Interviewer: What chemical problem does this site pose?

Designer: The target, a HAD-IA family hydrolase from Actinomadura litoris, presents leucines and alanines among histidines and other polar or charged residues. A binder must cover the nonpolar surface while giving the polar groups partners. All structures here are modelled, and every binding outcome is a prediction drawn from them.

Interviewer: The target's sequence is: MITRTTCITFDYGGTLSDLYAHPDPELGMRPVTAEAIDTVRALAGQGYRLVLLSNTGPSQDRTRALDRAGVLDVFTALLQSHQTGILKPDPLAYAAVCHAAGCPPEQVMVVGDNYTNDVAGPLAYGMRAAVLRPGGLGPDEHLPYGLHLLRRLTDLPPLLARERQGHRP

The starting minibinder, 83 residues long, is: DEIDAEELFERLFERFKKLVDEFKANKDDPERAKERFADVIKLFDVARTIFGGASSERIKTMRDSFENSFDNFKKSFKRRFLG

Predicted structure:
């Protein structure tokens, strides 16, 4: 038996947005990518609860970017540190996800590219993680238990589909 | 679990008070004041989502105090911006 993921928690920078894209002048930040739009819509349509967990300054309210992209309504909660005063990797940031989504940590998968905030922190809190590495793992990188490798965000729905089908032994 | 919930609530309530103070401090900048108001609304919605089902007597008392403070804050905004 494997634990089923029910909540997906996304970072914004480098995960829902492209760090190499130009900032949108009206948003004041990089917009949500087409890949991210497709991914969050697919996961919401499959019944996953979606939470944003982002360390932000006051000028970086991600609500505006998600609304512009037409996907604000698929998120259960937006947990932004300029509003909450709680930053990753503080364990209370991950506690807030569990409470907002109404699920225990082992049912949460955190998706992001920052090791401290989106891998080490979640794993230490008993969550699962998927690290975004477009170039693949470095030669000295390893996948500890509970960590998954994503080269593209669109790889996430197939990964979760395999989990639902029980593809361990 | 109750300890994480109480610590989380205390941190969010302290943040609420800080955001309210920032709203009040922007007397001469109505756009920034409206941004702080939106932040307070979203923080309160987050806190309500997180603590809506909590059963601890301490958290229930804190939640009631938060709601009262939020109601007073909404009156201040309406008085300033909506008449």
């Amino acid at each position: 038996m494997i634990t089923r993921t029910t909540c997906i928690t996304f970072d914004y920078g480098g995960t829902l947005s492209d760090l190499y894209a130009h900032p949108d002048p009206e948003l004041g930040m990089r917009p949500v990518t087409a890949e991210a739009i497709d991914t969050v819509r697919a996961l919401a349509g499959q019944g996953y609860r979606l939470v944003l967990l982002s360390n932000t300054g006051p000028s970086q309210d991600r609500t505006r970017a998600l609304d512009r992209a037409g996907v604000l309504d698929v998120f259960t909660a937006l947990l932004q540190s300029h509003q909450t005063g709680i930053l990753k990797p503080d364990p209370l940031a991950y506690a807030a996800v569990c409470h907002a989504a109404g699920c225990p940590p082992e049912q949460v998968m955190v998706v992001g590219d920052n090791y401290t905030n989106d891998v080490a922190g979640p794993l230490a809190y008993g969550m699962r993680a998927a690290v975004l590495r477009p170039g693949g793992l470095g030669p000295d990188e390893h996948l500890p238990y509970g960590l998954h490798l994503l080269r593209r965000l669109t790889d996430l729905p197939p990964l979760l589909a395999r989990e639902r089908q029980g593809h361990r032994p | 679990d109750e300890i994480d919930a109480e610590e989380l609530f205390e941190r969010l309530f302290e943040r609420f008070k800080k955001l309210v103070d920032e709203f009040k401090a922007n007397k001469d900048d109505p756009e920034r004041a409206k941004e702080r108001f939106a932040d307070v609304i979203k923080l309160f919605d987050v806190a309500r989502t997180i603590f809506g089902g909590a059963s601890s007597e301490r958290i229930k008392t804190m939640r009631d105090s938060f709601e009262n403070s939020f109601d007073n804050f909404k009156k201040s905004f309406k008085r300033r911006f909506l008449g």

What happens with glutamate in place of Leu19, in the binder's first helix?

Designer: Leu19 only grazes target His82 and Gln83, yet the swap is predicted to be very harmful. No reliable pose emerges, possibly because a charge here is costly to shield from water.

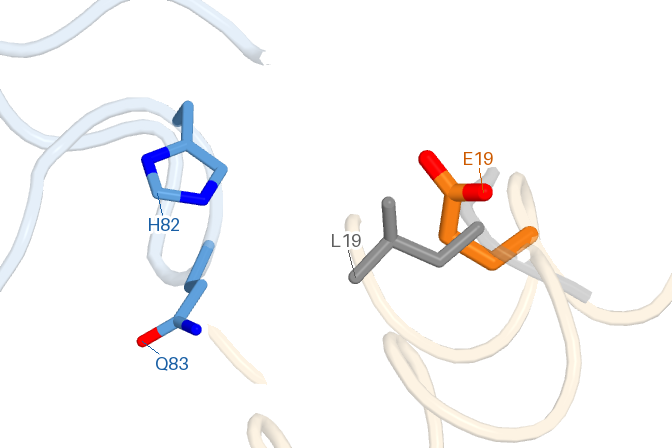
Glutamate in place of Leu19 near target His82 and Gln83, with the old side chain gray, the new orange and target residues blue. Each close-up shows one of several predicted models, with close polar atoms joined by dashes; the text follows the consensus of the predictions, so the two can differ.

Interviewer: How about isoleucine in place of Glu7, methionine in place of Leu8 and lysine in place of Ile50?

Designer: Glu7 rests on target Leu92 and Leu8 on target Ala96, while Ile50, in the second helix, covers target Ala96, His99 and Ala100. The modelled interface deteriorates sharply, leaving no trustworthy contacts. Lysine may suit those alanines poorly, but any of the swaps could be responsible.

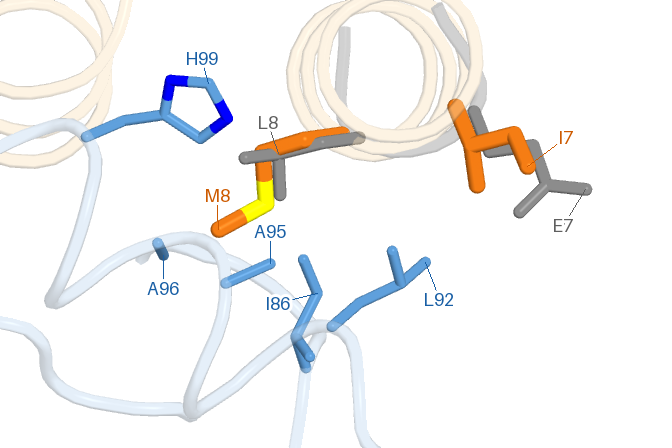
Methionine in place of Leu8 and isoleucine in place of Glu7, near target Leu92 and Ala96.

Interviewer: And serine in place of Glu7, tyrosine in place of Leu8 and asparagine in place of Asp39?

Designer: The first two touch target Leu92 and Ala96. Asp39, in the second helix, hydrogen-bonds to target His82 and meets target Gln83, close to the like charge of target Asp61. This variant comes out far behind in the prediction, with no dependable placement. Tyrosine's bulk might outweigh any relief from repulsion.

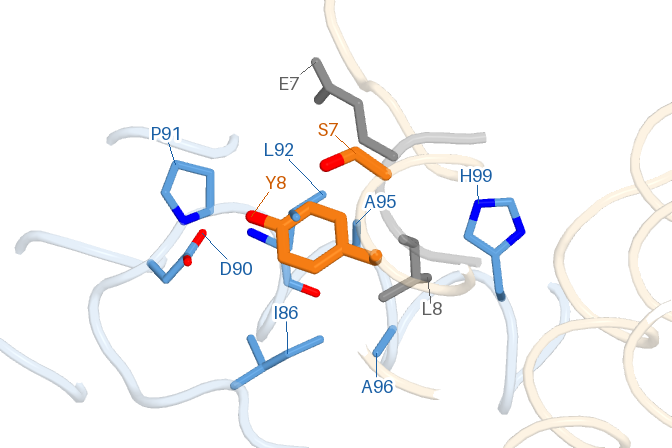
Tyrosine in place of Leu8 and serine in place of Glu7, near target Leu92 and Ala96.

Interviewer: What about leucine in place of Asp1, methionine in place of Val46 and threonine in place of Ile50?

Designer: Asp1, at the binder's tip, brushes target His99. In the second helix, Val46 leans on target Leu79 and Ile50 on the alanine patch. The modelled interaction gets much weaker. Without a credible pose, the cause stays unresolved.

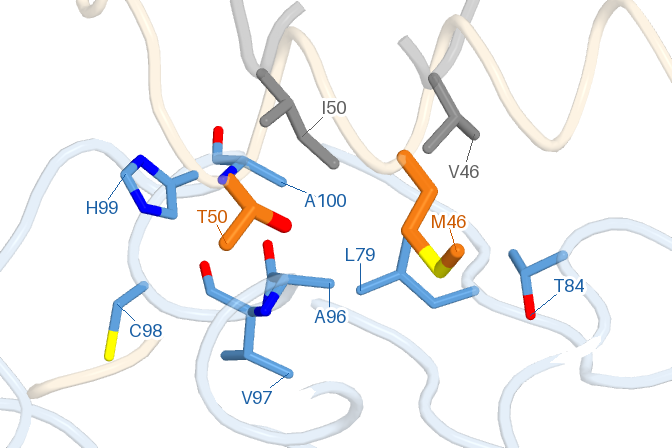
Threonine in place of Ile50 and methionine in place of Val46, near target Leu79, His99 and Ala100.

Interviewer: And alanine in place of Ile50?

Designer: That trims the side chain spanning target Ala96, His99 and Ala100. The modelled interface improves, making this variant the incumbent, the best so far and the base for new swaps. Ala50 touches only target His99, which binder Leu8 and Phe51 now reach too. The smaller residue probably lets its neighbours approach.

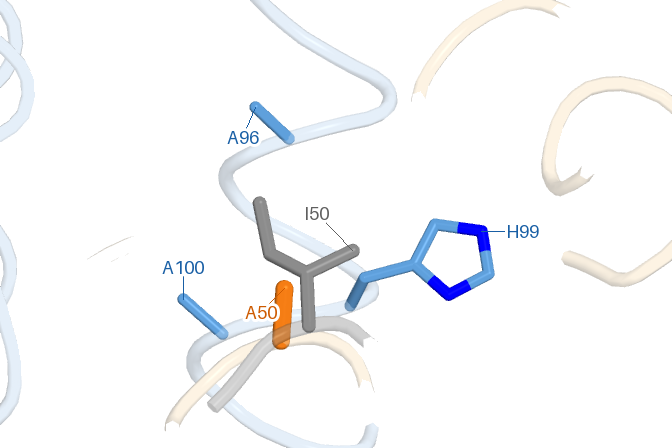
Alanine in place of Ile50, near target Ala96, His99 and Ala100.

Interviewer: What about glutamine in place of Asp4, histidine in place of Arg15 and glutamate in place of Arg36?

Designer: In the first helix, Asp4 touches target Ala95 and hydrogen-bonds to target Tyr125, while Arg15 bonds to the target's His82 backbone and lies against its Thr84 and Gly85. Arg36, in the second, skims target Pro58. Together the swaps are predicted to be very harmful. The pose becomes uncertain, perhaps through loss of those hydrogen bonds.

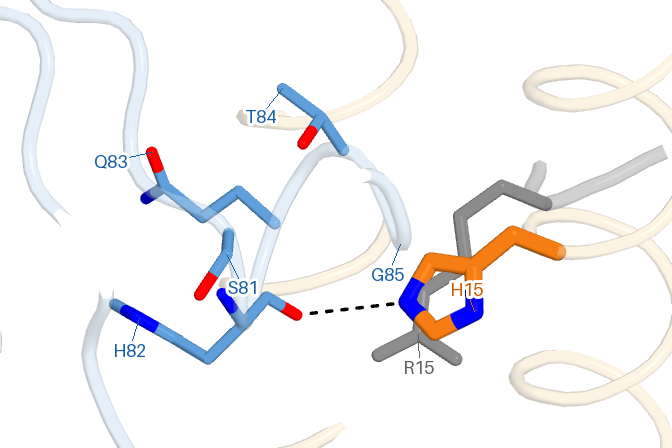
Histidine in place of Arg15, near target His82, Thr84 and Gly85.

Interviewer: And leucine in place of Val46?

Designer: Val46 sits against target Leu79. The variant comes out far behind the incumbent in the prediction and has no convincing pose. Both side chains are nonpolar, and the contacts don't explain the loss.

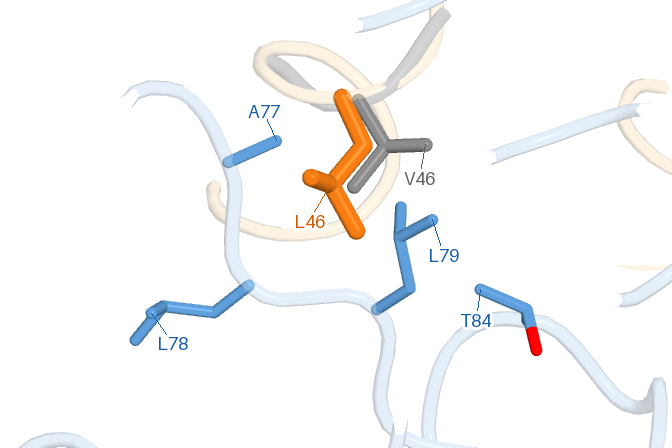
Leucine in place of Val46, near target Leu79 and Thr84.

Interviewer: What does serine in place of Leu8 do?

Designer: Leu8 now spans target Leu92, Ala96 and His99. With serine, the modelled interaction gets much weaker and the binder cannot be placed reliably. A small polar group probably leaves that patch uncovered.

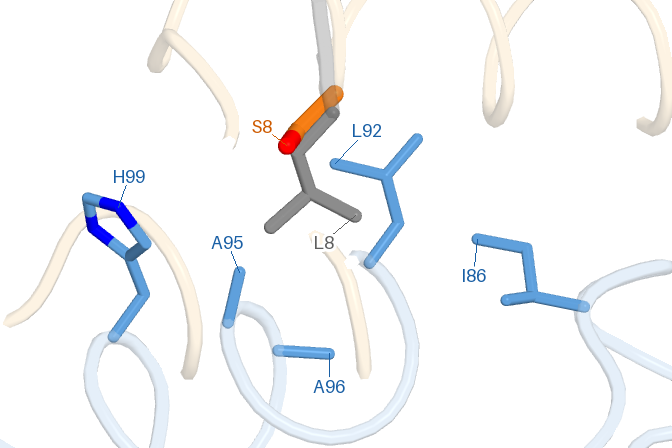
Serine in place of Leu8, near target Leu92, Ala96 and His99.

Interviewer: How about glutamine in place of Arg15, glutamate in place of Leu43 and asparagine in place of Ala50?

Designer: Arg15 holds the target's His82 backbone, Leu43 in the second helix lightly touches target Gln83 and Thr84, and Ala50 meets target His99. The modelled interface deteriorates severely, with no clear pose. Burying a charge at 43 or crowding position 50 could contribute.

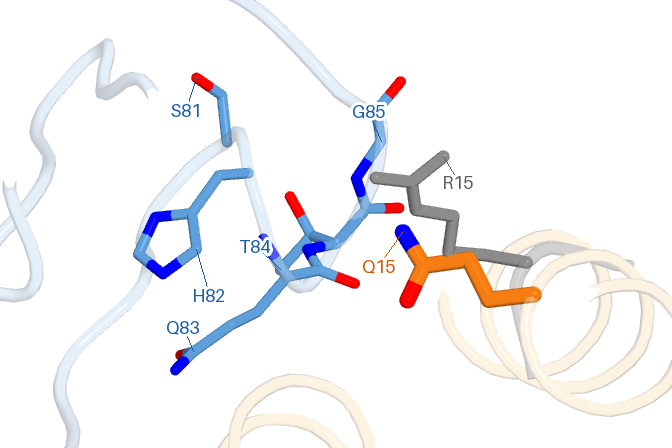
Glutamine in place of Arg15, near target His82, Gln83 and Thr84.

Interviewer: And glutamate in place of Asp4?

Designer: Asp4 contacts target Ala95 and bonds to target Tyr125. The swap is predicted to be very harmful, leaving the placement in doubt. The charge is unchanged, and the contacts offer no explanation.

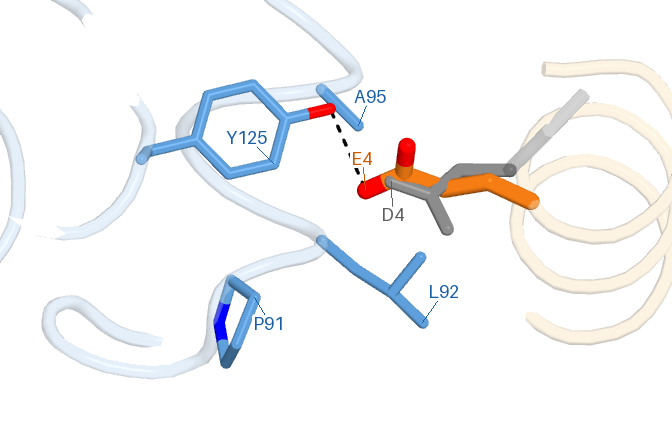
Glutamate in place of Asp4, near target Ala95 and Tyr125.

Interviewer: What about serine in place of Ala5, asparagine in place of Arg15 and lysine in place of Arg58?

Designer: Ala5, in the first helix, grazes target His99. Arg15 bonds to the target's His82 backbone, and Arg58, in the third helix, has no lasting target contact. This variant comes out ahead in the prediction and becomes the incumbent. Ser5 hydrogen-bonds to target His99, and Asn15 to the target's Qln-free backbone atoms at Gln83 while still covering its Thr84 and Gly85. Binder Asp39 gains a bond to target His82, and binder Leu43 settles on target Gln83. The new polar pairings plausibly help, though no swap can take sole credit.

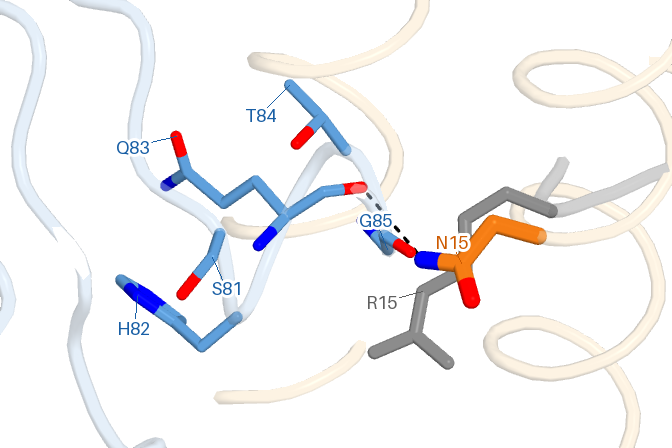
Asparagine in place of Arg15, near target Gln83, Thr84 and Gly85.

Interviewer: And glutamate in place of Asp4 on this incumbent?

Designer: Here Asp4 just hydrogen-bonds to target Tyr125. The modelled interaction gets stronger, and the swap is kept. Glu4 retains that bond and lies against target Ala95 and Tyr125, while the binder's Ala50 backbone bonds to target His99. Given its earlier result, the extra reach seems useful only in the setting the intervening swaps create.

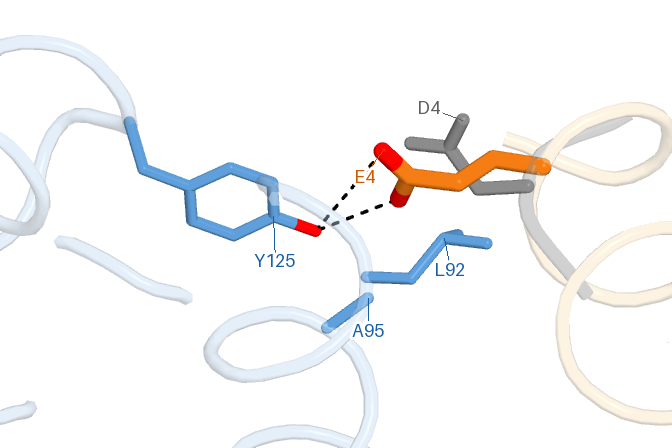
Glutamate in place of Asp4, near target Leu92, Ala95 and Tyr125.

Interviewer: What about leucine in place of Phe51?

Designer: Phe51, in the second helix, rests on target His99. The modelled interface deteriorates greatly. Leu51 makes no steady contact and the binder shifts, separating its Leu8 from target Leu92 and its Leu19 from target Gln83, and breaking the salt bridge from its Lys42 to target Asp61. The aromatic ring may brace the whole arrangement.

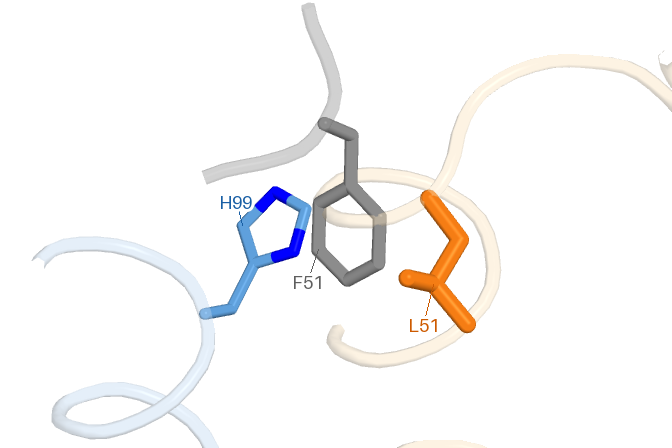
Leucine in place of Phe51, near target His99.

Interviewer: And tyrosine in place of Leu8, by itself?

Designer: Leu8 nestles among target Leu92, Ala95, Ala96 and His99. Tyrosine is predicted to be very harmful and yields no reliable pose. Taken with serine's result, this suggests a space suited to a medium nonpolar side chain.

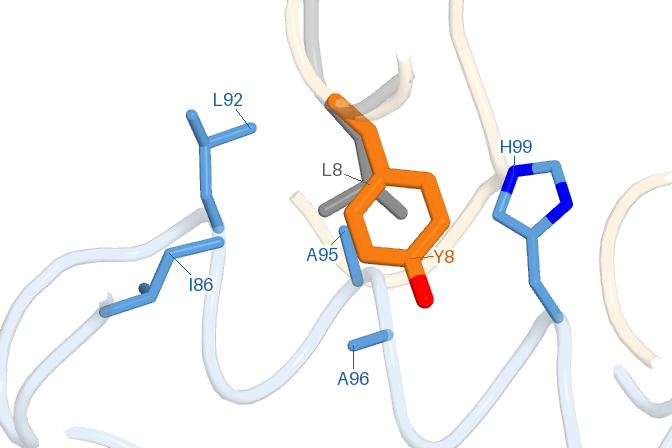
Tyrosine in place of Leu8, near target Leu92, Ala95, Ala96 and His99.

Interviewer: How about alanine in place of Arg32, leucine in place of Val46 and alanine in place of Phe73?

Designer: Val46 touches target Leu79. Arg32 and Phe73, in the second and third helices, make no persistent target contact. The combination is predicted to be helpful and is carried forward. Leu46 still meets target Leu79, and neither new alanine engages the target. Binder Thr49 leaves target Ala100, and binder Ala50 loses its backbone bond. These contacts don't explain the gain, though the alanines or the swaps kept since leucine's solo appearance may help accommodate it.

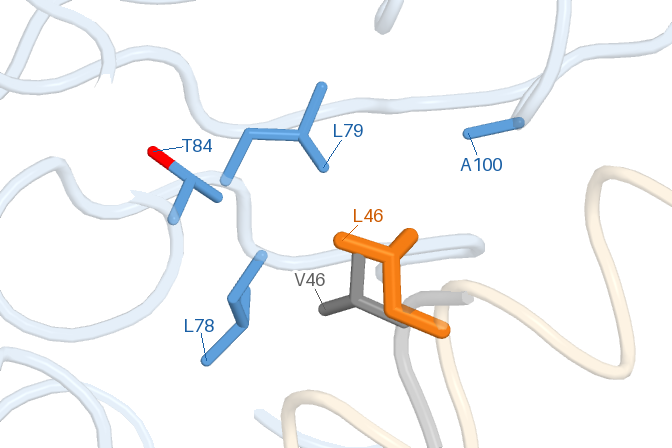
Leucine in place of Val46, near target Leu79 and Ala100.

Interviewer: Which design is best overall?

Designer: This incumbent, which comes out far ahead of the start in the prediction and has a confidently modelled interface: DEIESEELFERLFENFKKLVDEFKANKDDPEAAKERFADVIKLFDLARTAFGGASSEKIKTMRDSFENSFDNAKKSFKRRFLG

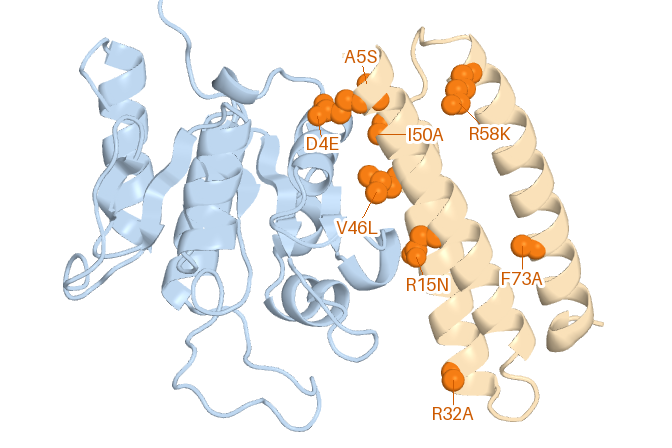
The final complex, with the target pale blue, the binder pale orange and side chains that differ from the start as orange spheres.

Interviewer: So what does this target want from a binder?

Designer: The predictions favor close nonpolar packing: Leu8 among target Leu92, Ala95, Ala96 and His99, with small Ala50 and aromatic Phe51 against that histidine. Leu12 covers target Thr84, and Leu46 target Leu79.

Around these, they favor polar partners: Glu4 for target Tyr125, Ser5 for target His99, Asn15 for the target's Gln83 backbone and Asp39 for target His82 and Gln83. Binder Arg11 and Lys42, never varied, form salt bridges with target Asp90 and Asp61 respectively.

They disfavor serine or tyrosine at binder position 8, glutamate at 19 and leucine at 51. Glutamate at 4 and leucine at 46 are favored only in some sequence settings, so even a conservative swap needs judging within the design that carries it.